# Reshaping a minibinder against ATP synthase subunit delta

The binder covers a helical surface on ATP synthase subunit delta from Schwartzia succinivorans, where a hydrophobic patch is bordered by charged side chains.

Target sequence: MLNLQLANKYSRAIFLLAQEENKLDEYGKELKQLSADIDSFPELKTYLASPMIPVQAKKEVAAKAGAEEGLSPMVQNFFSLLVEKGRSELLDEIVSEYENFANEAQGIVVADVTTARDLNGSQTDRLSNKLAEITGKTIKLRPHLDPKIIGGVVVRMGDKRIDGSLTGKLQALQAELLAD

Starting 70-residue binder: SSSSRSERMVAFYERVIAVVRELLAEEDNEDAEEVAEILVEIKAKALENNPDLSPEVKERVRSLLEEVFQ

A model of the two together, with the target as the first chain:
Amino acid sequence: MLNLQLANKYSRAIFLLAQEENKLDEYGKELKQLSADIDSFPELKTYLASPMIPVQAKKEVAAKAGAEEGLSPMVQNFFSLLVEKGRSELLDEIVSEYENFANEAQGIVVADVTTARDLNGSQTDRLSNKLAEITGKTIKLRPHLDPKIIGGVVVRMGDKRIDGSLTGKLQALQAELLAD
Amino acid sequence: SSSSRSERMVAFYERVIAVVRELLAEEDNEDAEEVAEILVEIKAKALENNPDLSPEVKERVRSLLEEVFQ
Repeated sequence: MLNLQLANKYSRAIFLLAQEENKLDEYGKELKQLSADIDSFPELKTYLASPMIPVQAKKEVAAKAGAEEGLSPMVQNFFSLLVEKGRSELLDEIVSEYENFANEAQGIVVADVTTARDLNGSQTDRLSNKLAEITGKTIKLRPHLDPKIIGGVVVRMGDKRIDGSLTGKLQALQAELLAD
Repeated sequence: SSSSRSERMVAFYERVIAVVRELLAEEDNEDAEEVAEILVEIKAKALENNPDLSPEVKERVRSLLEEVFQ
């Protein structure tokens, strides 16, 4: 079972260091790229997870991979620590939790918006601005496509769904944006 | 100068220790302590891997990191 509480603790640690160094965005980008590259390179992922590989050998491979990624020394040291502790499998969740911490520190609320058709840049900006106006918060949109939804928009902010009265207002806004 | 650079590096690690102590004061001891230990381990690895620091500076910083849990 993936230990999500442990991933949260690692994420908090690197977030606090990033905040102290004023490198929230830099370390966030590096962590995200590292996670994505490991996910796309299954031989490395399997190697790092294997109990048959000595830790020192894993650390050497991790150092080489981090150098090829151009990781800053801090993120490289963090990755090396995860490998040393046998916790490299937590990296995806650590990155997700780091982004949550960084967004909260920056006063950003992520809104997951599901629509039947892609929003263009103008529609995205207008929706983001309207949501910020309604909520009083800074909004970062994450669009999702579901061609099967009919005549609507579904907005999730954090981990909770917008109620039906806001759904109706958002549908009206969507209709106005698409009519342009 | 190397002395001025060494002083700045020690001061930087002292700021990190201050963050750890504040974390330990603001949270449930068990969870905050575990996060603090991870934070200290990340910094210890950074110290270990920094070729620009003299052995004397590294030892001083190690001593400071160990005091964080006193």

The binder's second helix lies across the patch, formed by target Tyr10, Ala13, Leu17, Phe78 and Leu81, while its first helix runs past target Glu20 and Glu21. Every structure and outcome here comes from computational prediction of the interface, and none is measured. Each step makes replacements in the running best binder, initially the starting design.

## Step 1: Glu22 to Ala

Glu22 to Ala is expected to raise affinity for the target. Neither side chain holds a steady contact with it. Elsewhere, binder Asp31 settles against target Lys9 and binder Lys43 leaves target Met74. Alanine may help by stabilizing the first helix, but the contacts offer no clear explanation. This variant becomes the running best.

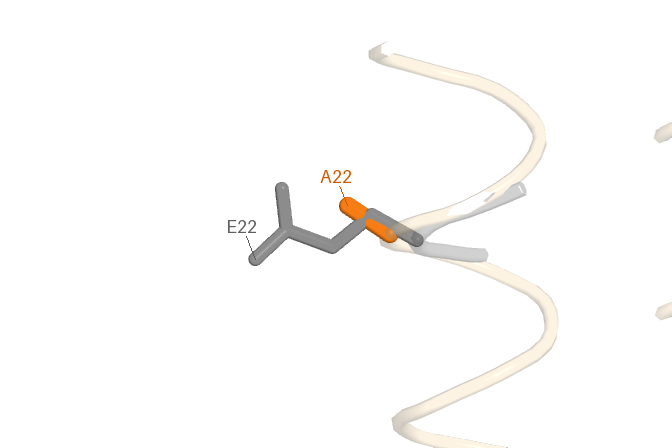
Glu22 to Ala, with the old side chain gray and the new one orange; target residues, blue in these close-ups, are too distant to appear. Dashes in these pictures mark polar contacts in a single prediction; the discussion ignores those that don't recur across predictions.

## Step 2: Glu41 to Gln, Ile42 to Ser, Ala46 to Val

The predicted effect on binding is detrimental. Gln41 keeps its contact with target Leu81 but loses the salt bridge to Lys85. Ile42 rests on target Leu17 and Phe78, whereas Ser42 meets Met74 and Asn77 and hydrogen-bonds to Asn77 and the Phe78 backbone. Val46 reaches target Pro73, and the whole binder shifts. The new contacts apparently do not repay the lost packing and charge pairing, so Ala22 remains the only replacement kept.

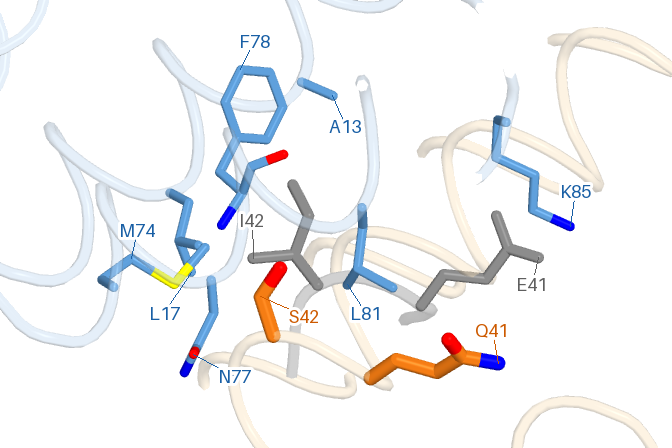
Ile42 to Ser and Glu41 to Gln, with target Leu17, Met74, Asn77, Phe78, Leu81 and Lys85.

## Step 3: Ile38 to Ser, Glu41 to Leu, Ile42 to Phe

Set against the running best, this variant is predicted to bind far less well. It cannot be placed reliably, so only the old contacts guide us. Serine would leave a gap where Ile38 covers target Lys9, Tyr10 and Ala13, leucine cannot pair with target Lys85, and Phe42 may crowd the patch.

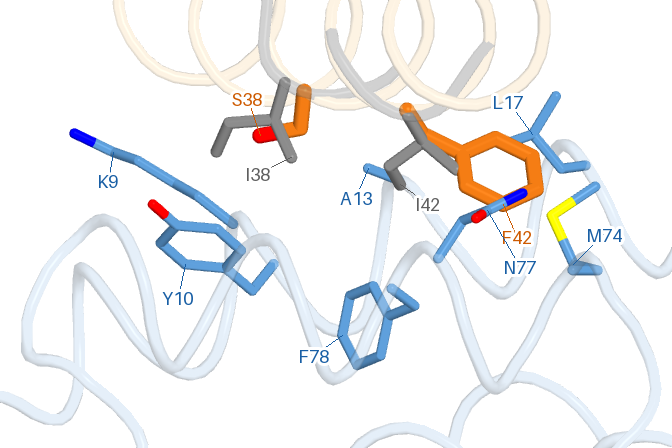
Ile42 to Phe and Ile38 to Ser, laid onto the earlier pose beside target Tyr10, Ala13, Leu17 and Phe78.

## Step 4: Phe12 to Tyr, Glu41 to Tyr, Lys45 to Gly

These replacements leave a much weaker predicted binder, with no dependable position on the target. Tyr12 adds a hydroxyl to a ring lying against target Glu21. The other two remove salt bridges to target Lys85 and Glu84, and glycine also gives up packing against Asn77, Ser80 and Leu81 and may loosen the helix.

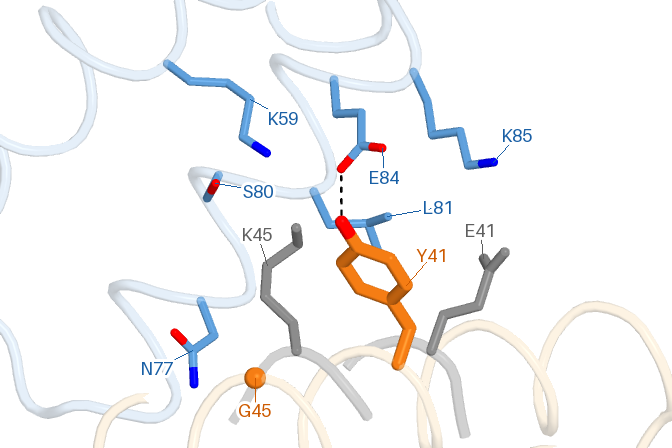
Lys45 to Gly and Glu41 to Tyr, with target Asn77, Ser80, Leu81, Glu84 and Lys85.

## Step 5: Phe12 to Leu, Leu39 to Gly, Glu41 to Arg

With these three introduced, predicted affinity is severely compromised. The binding mode is uncertain, but Gly39 has no side chain to cover target Leu16 and Leu17, and Arg41 would face the like charge of target Lys85. Either could outweigh shrinking Phe12.

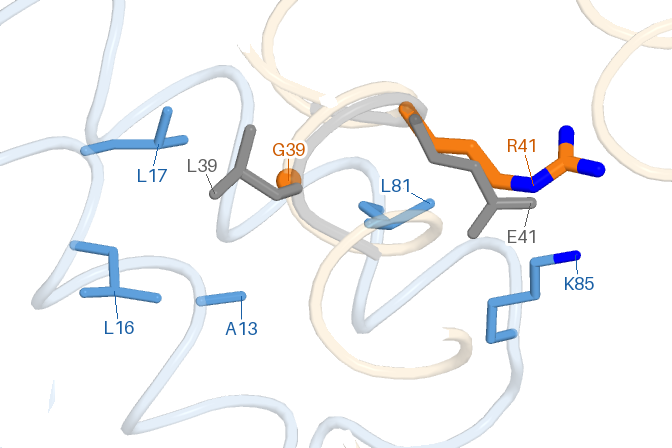
Glu41 to Arg and Leu39 to Gly, with target Leu16, Leu17, Leu81 and Lys85.

## Step 6: Ile42 to Val

Ile42 to Val is expected to lower affinity sharply, and no convincing complex emerges. Valine removes just one carbon from the side chain touching target Leu17 and Phe78. That may loosen the fit in this particular design, though the old contacts hardly explain so large a drop.

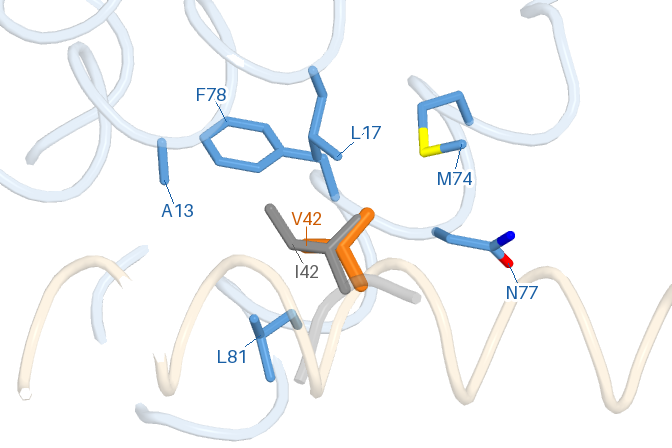
Ile42 to Val, with target Ala13, Leu17, Phe78 and Leu81.

## Step 7: Glu41 to Asp, Ile42 to Val, Lys43 to Arg

The computed effect is strongly detrimental, again without a trustworthy placement. Asp41 and Arg43 keep their charges but alter their reach toward target Lys85 and Glu21, respectively. Since Val42 alone already fares badly, we learn little about either.

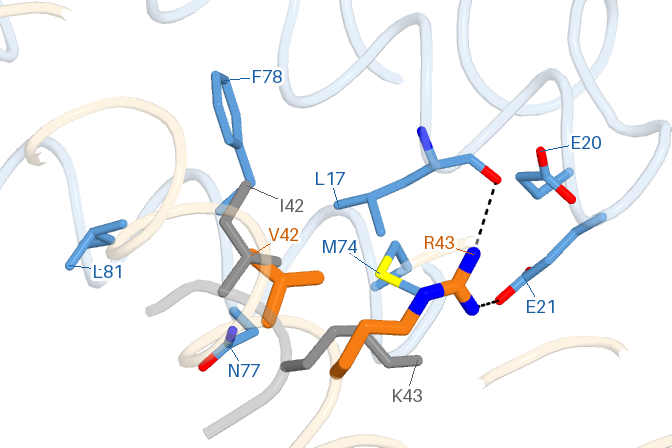
Ile42 to Val and Lys43 to Arg, with target Leu17, Glu21 and Phe78.

## Step 8: Arg15 to Glu, Glu27 to Arg, Glu34 to His

Modelled binding is far inferior to that of the running best. The original side chains form salt bridges with target Glu20, Arg12 and Lys9, respectively. Reversing two charges and largely neutralizing the third plausibly replaces attraction with repulsion, although no reliable structure confirms it.

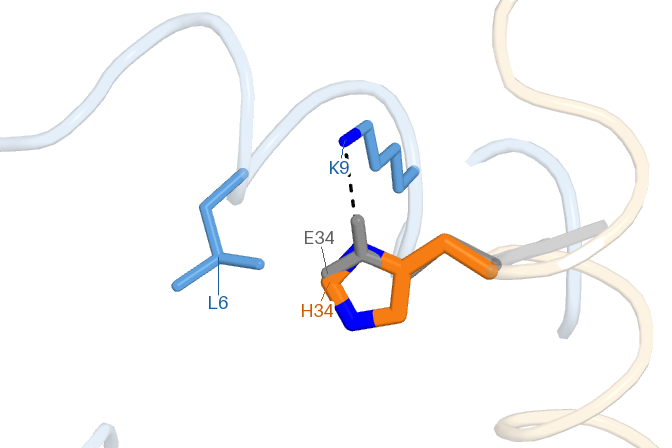
Glu34 to His, with target Leu6 and Lys9.

## Step 9: Pro51 to Gly

Pro51 to Gly makes for a much weaker binder in the prediction, and its placement becomes uncertain. This loop residue has no steady target contact to lose. Proline restricts the backbone while glycine frees it, so the cost may lie in the binder's own fold.

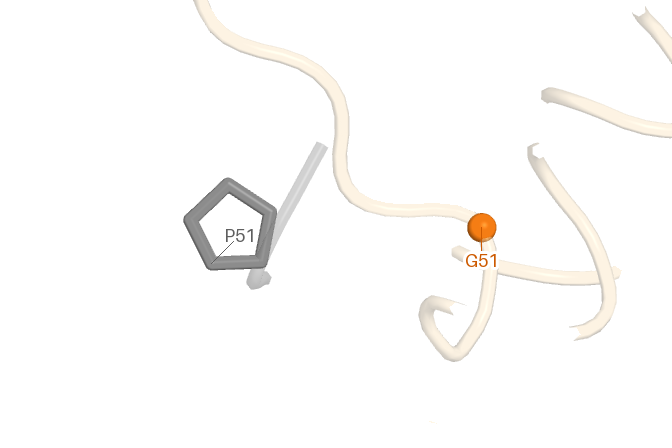
Pro51 to Gly, laid onto the earlier pose, with no target residue close enough to draw.

## Step 10: Ile38 to Gln, Lys43 to Val, Lys45 to Ser

Predicted affinity is badly compromised, and the binder finds no clear seat. Gln38 would put a polar amide against target Tyr10 and Ala13, while Val43 and Ser45 cannot keep the salt bridges to target Glu21 and Glu84. Their separate costs are unknown.

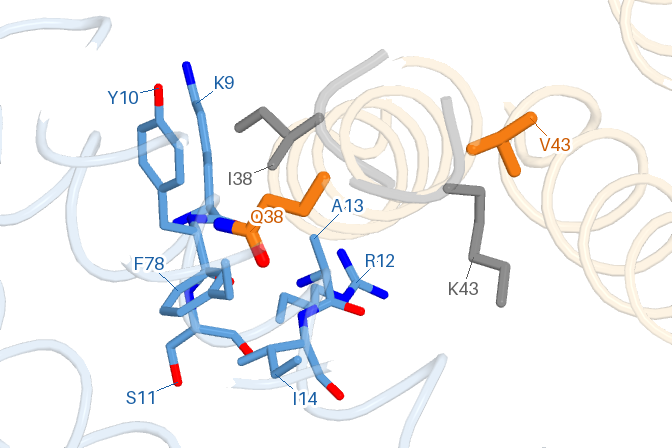
Ile38 to Gln and Lys43 to Val, laid onto the earlier pose beside target Lys9, Tyr10, Ala13 and Phe78.

## Step 11: Val19 to Leu, Leu39 to Arg, Ile42 to Thr

This trio is expected to lower affinity greatly. Without a credible complex, I can only infer that a charge at 39 and a hydroxyl at 42 suit the hydrophobic surface around target Leu17 poorly. Leu19 also adds bulk beside target Glu20.

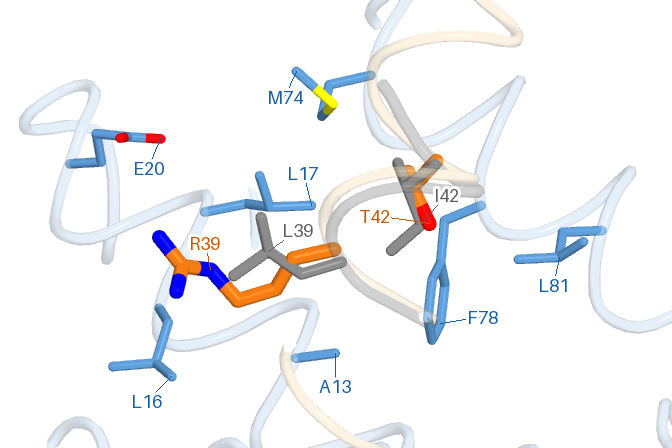
Ile42 to Thr and Leu39 to Arg, with target Leu16, Leu17 and Phe78.

## Step 12: Arg15 to Ala, Asp31 to Glu, Glu41 to Asn

The predicted effect is very unfavorable, leaving the binding mode unresolved. Ala15 and Asn41 remove the charges that pair with target Glu20 and Lys85, and Glu31 lengthens a partner of target Lys9. The border salt bridges may help hold the binder in register. The running best still carries only Ala22.

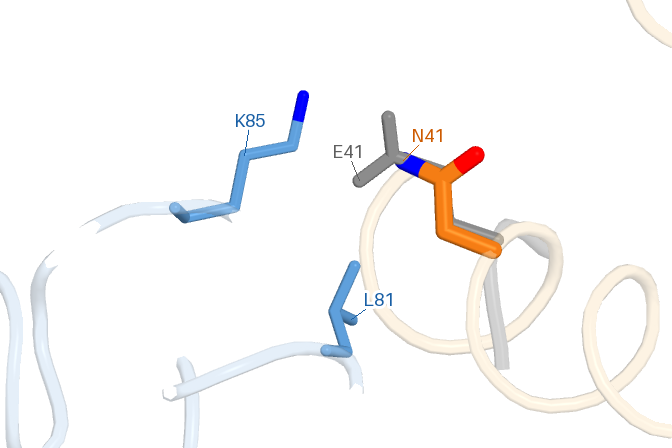
Glu41 to Asn, with target Leu81 and Lys85.

## Step 13: Glu33 to Arg, Ile42 to Val, Lys43 to Leu

Compared with the running best, this variant's predicted binding is far superior. Val42 keeps the contacts with target Leu17 and Phe78. Leu43 gives up the salt bridge to target Glu21 and only grazes Leu17, and position 33 has no steady contact before or after. Meanwhile the first helix engages more closely: binder Phe12 gains target Glu20 and Met74, and binder Val16 gains Glu20.

Val42 alone was costly, so its effect evidently depends on Arg33, Leu43 or both. Perhaps removing the lysine lets the first helix settle inward, but no variant isolates this. All three replacements join the running best.

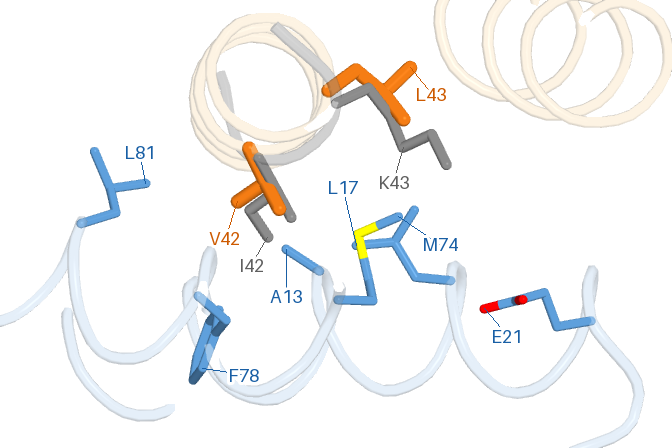
Ile42 to Val and Lys43 to Leu, with target Leu17, Glu21, Met74 and Phe78.

## Step 14: Phe12 to Leu, Leu23 to Val, Lys45 to Ile

These replacements leave a weaker predicted binder. Leu12 retains target Glu21 but loses Glu20 and Met74, while position 23 skims target Arg12 and Leu16 either way. Ile45 still touches target Asn77 and Leu81 and removes a like charge near Lys59, but forfeits the Glu84 salt bridge. The losses at 12 and 45 are the likelier causes, and the variant is dropped.

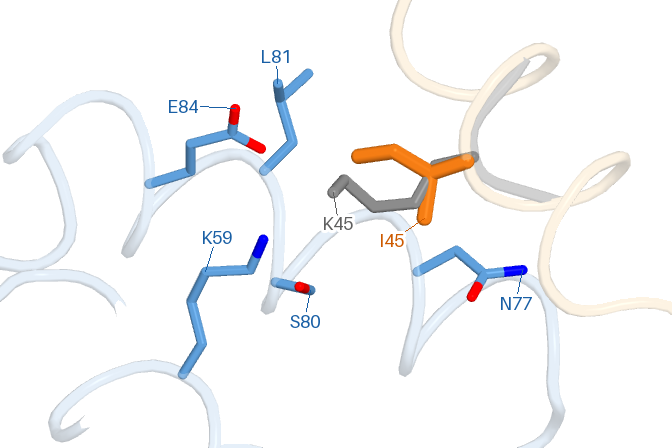
Lys45 to Ile, with target Lys59, Asn77, Leu81 and Glu84.

## Step 15: Ile38 to Phe

Introduced into the binder, Phe38 gives a greatly reduced predicted affinity. The ring keeps target Tyr10 and Ala13, loses Lys9, and extends to Phe78, Leu81 and Lys85, while binder Val42 also gains Leu81. More contact need not mean a better fit, and the ring is probably too bulky here. Ile38 stays.

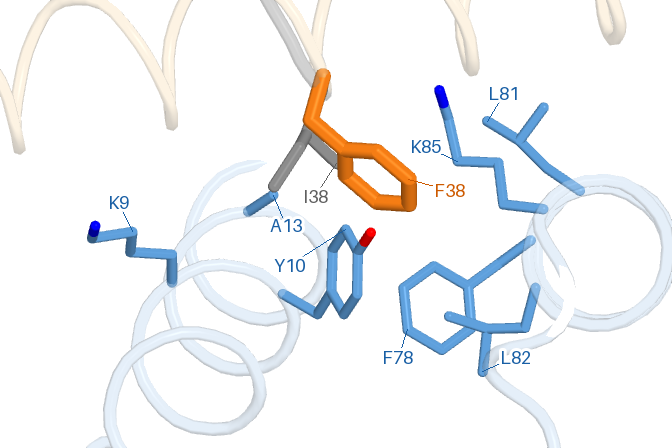
Ile38 to Phe, with target Lys9, Tyr10, Ala13, Phe78, Leu81 and Lys85.

## Step 16: Val19 to Arg

Val19 to Arg is expected to leave affinity essentially intact. Valine's packing against target Glu20 becomes a salt bridge. That glutamate already pairs with binder Arg15, so a second partner may add little. Val19 is retained.

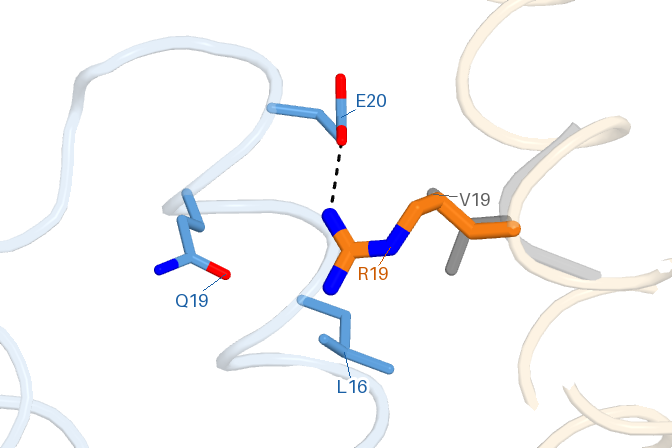
Val19 to Arg, with target Leu16, Gln19 and Glu20.

## What this target wants from a binder

The best design overall comes from step 13 and carries Ala22, Arg33, Val42 and Leu43. It has a confidently modelled interface and is predicted to bind far better than the start.

Final sequence: SSSSRSERMVAFYERVIAVVRALLAEEDNEDAREVAEILVEVLAKALENNPDLSPEVKERVRSLLEEVFQ

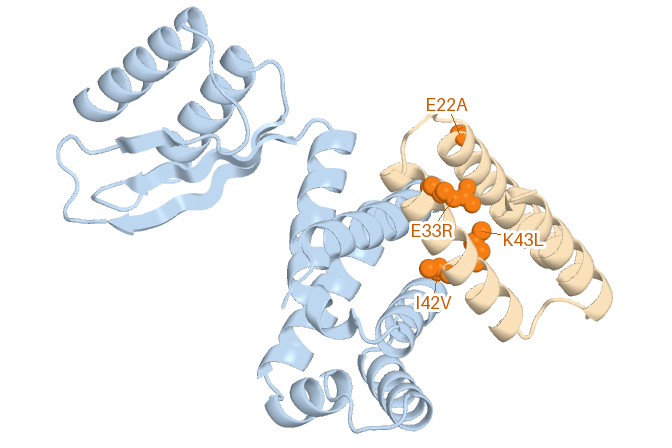
The final complex, with the target pale blue, the binder pale orange and the replaced side chains as orange spheres.

The predictions favor medium-sized aliphatic side chains on the second helix. Binder Val35, Ile38, Leu39 and Val42 cover the surface around target Tyr10, Ala13, Leu17 and Phe78, with valine at 42 favored only in the company of Arg33 and Leu43. On the first helix, Phe12 reaches target Glu20, Glu21 and Met74, and position 19 accepts valine or arginine.

Around the border they favor complementary charges: binder Asp31 and Glu34 for target Lys9, Arg15 for Glu20, Glu41 for Lys85, and Lys45 for Glu84. Binder Asn49 adds a hydrogen bond to target Asn77. The salt bridge from position 43 is dispensable in the final combination.

The clearest things to avoid are phenylalanine at 38 and glycine in place of Pro51. The predictions also disfavor polar side chains or glycine at 38, 39 and 42, and removing or reversing the favored border charges, though that evidence comes from combined replacements.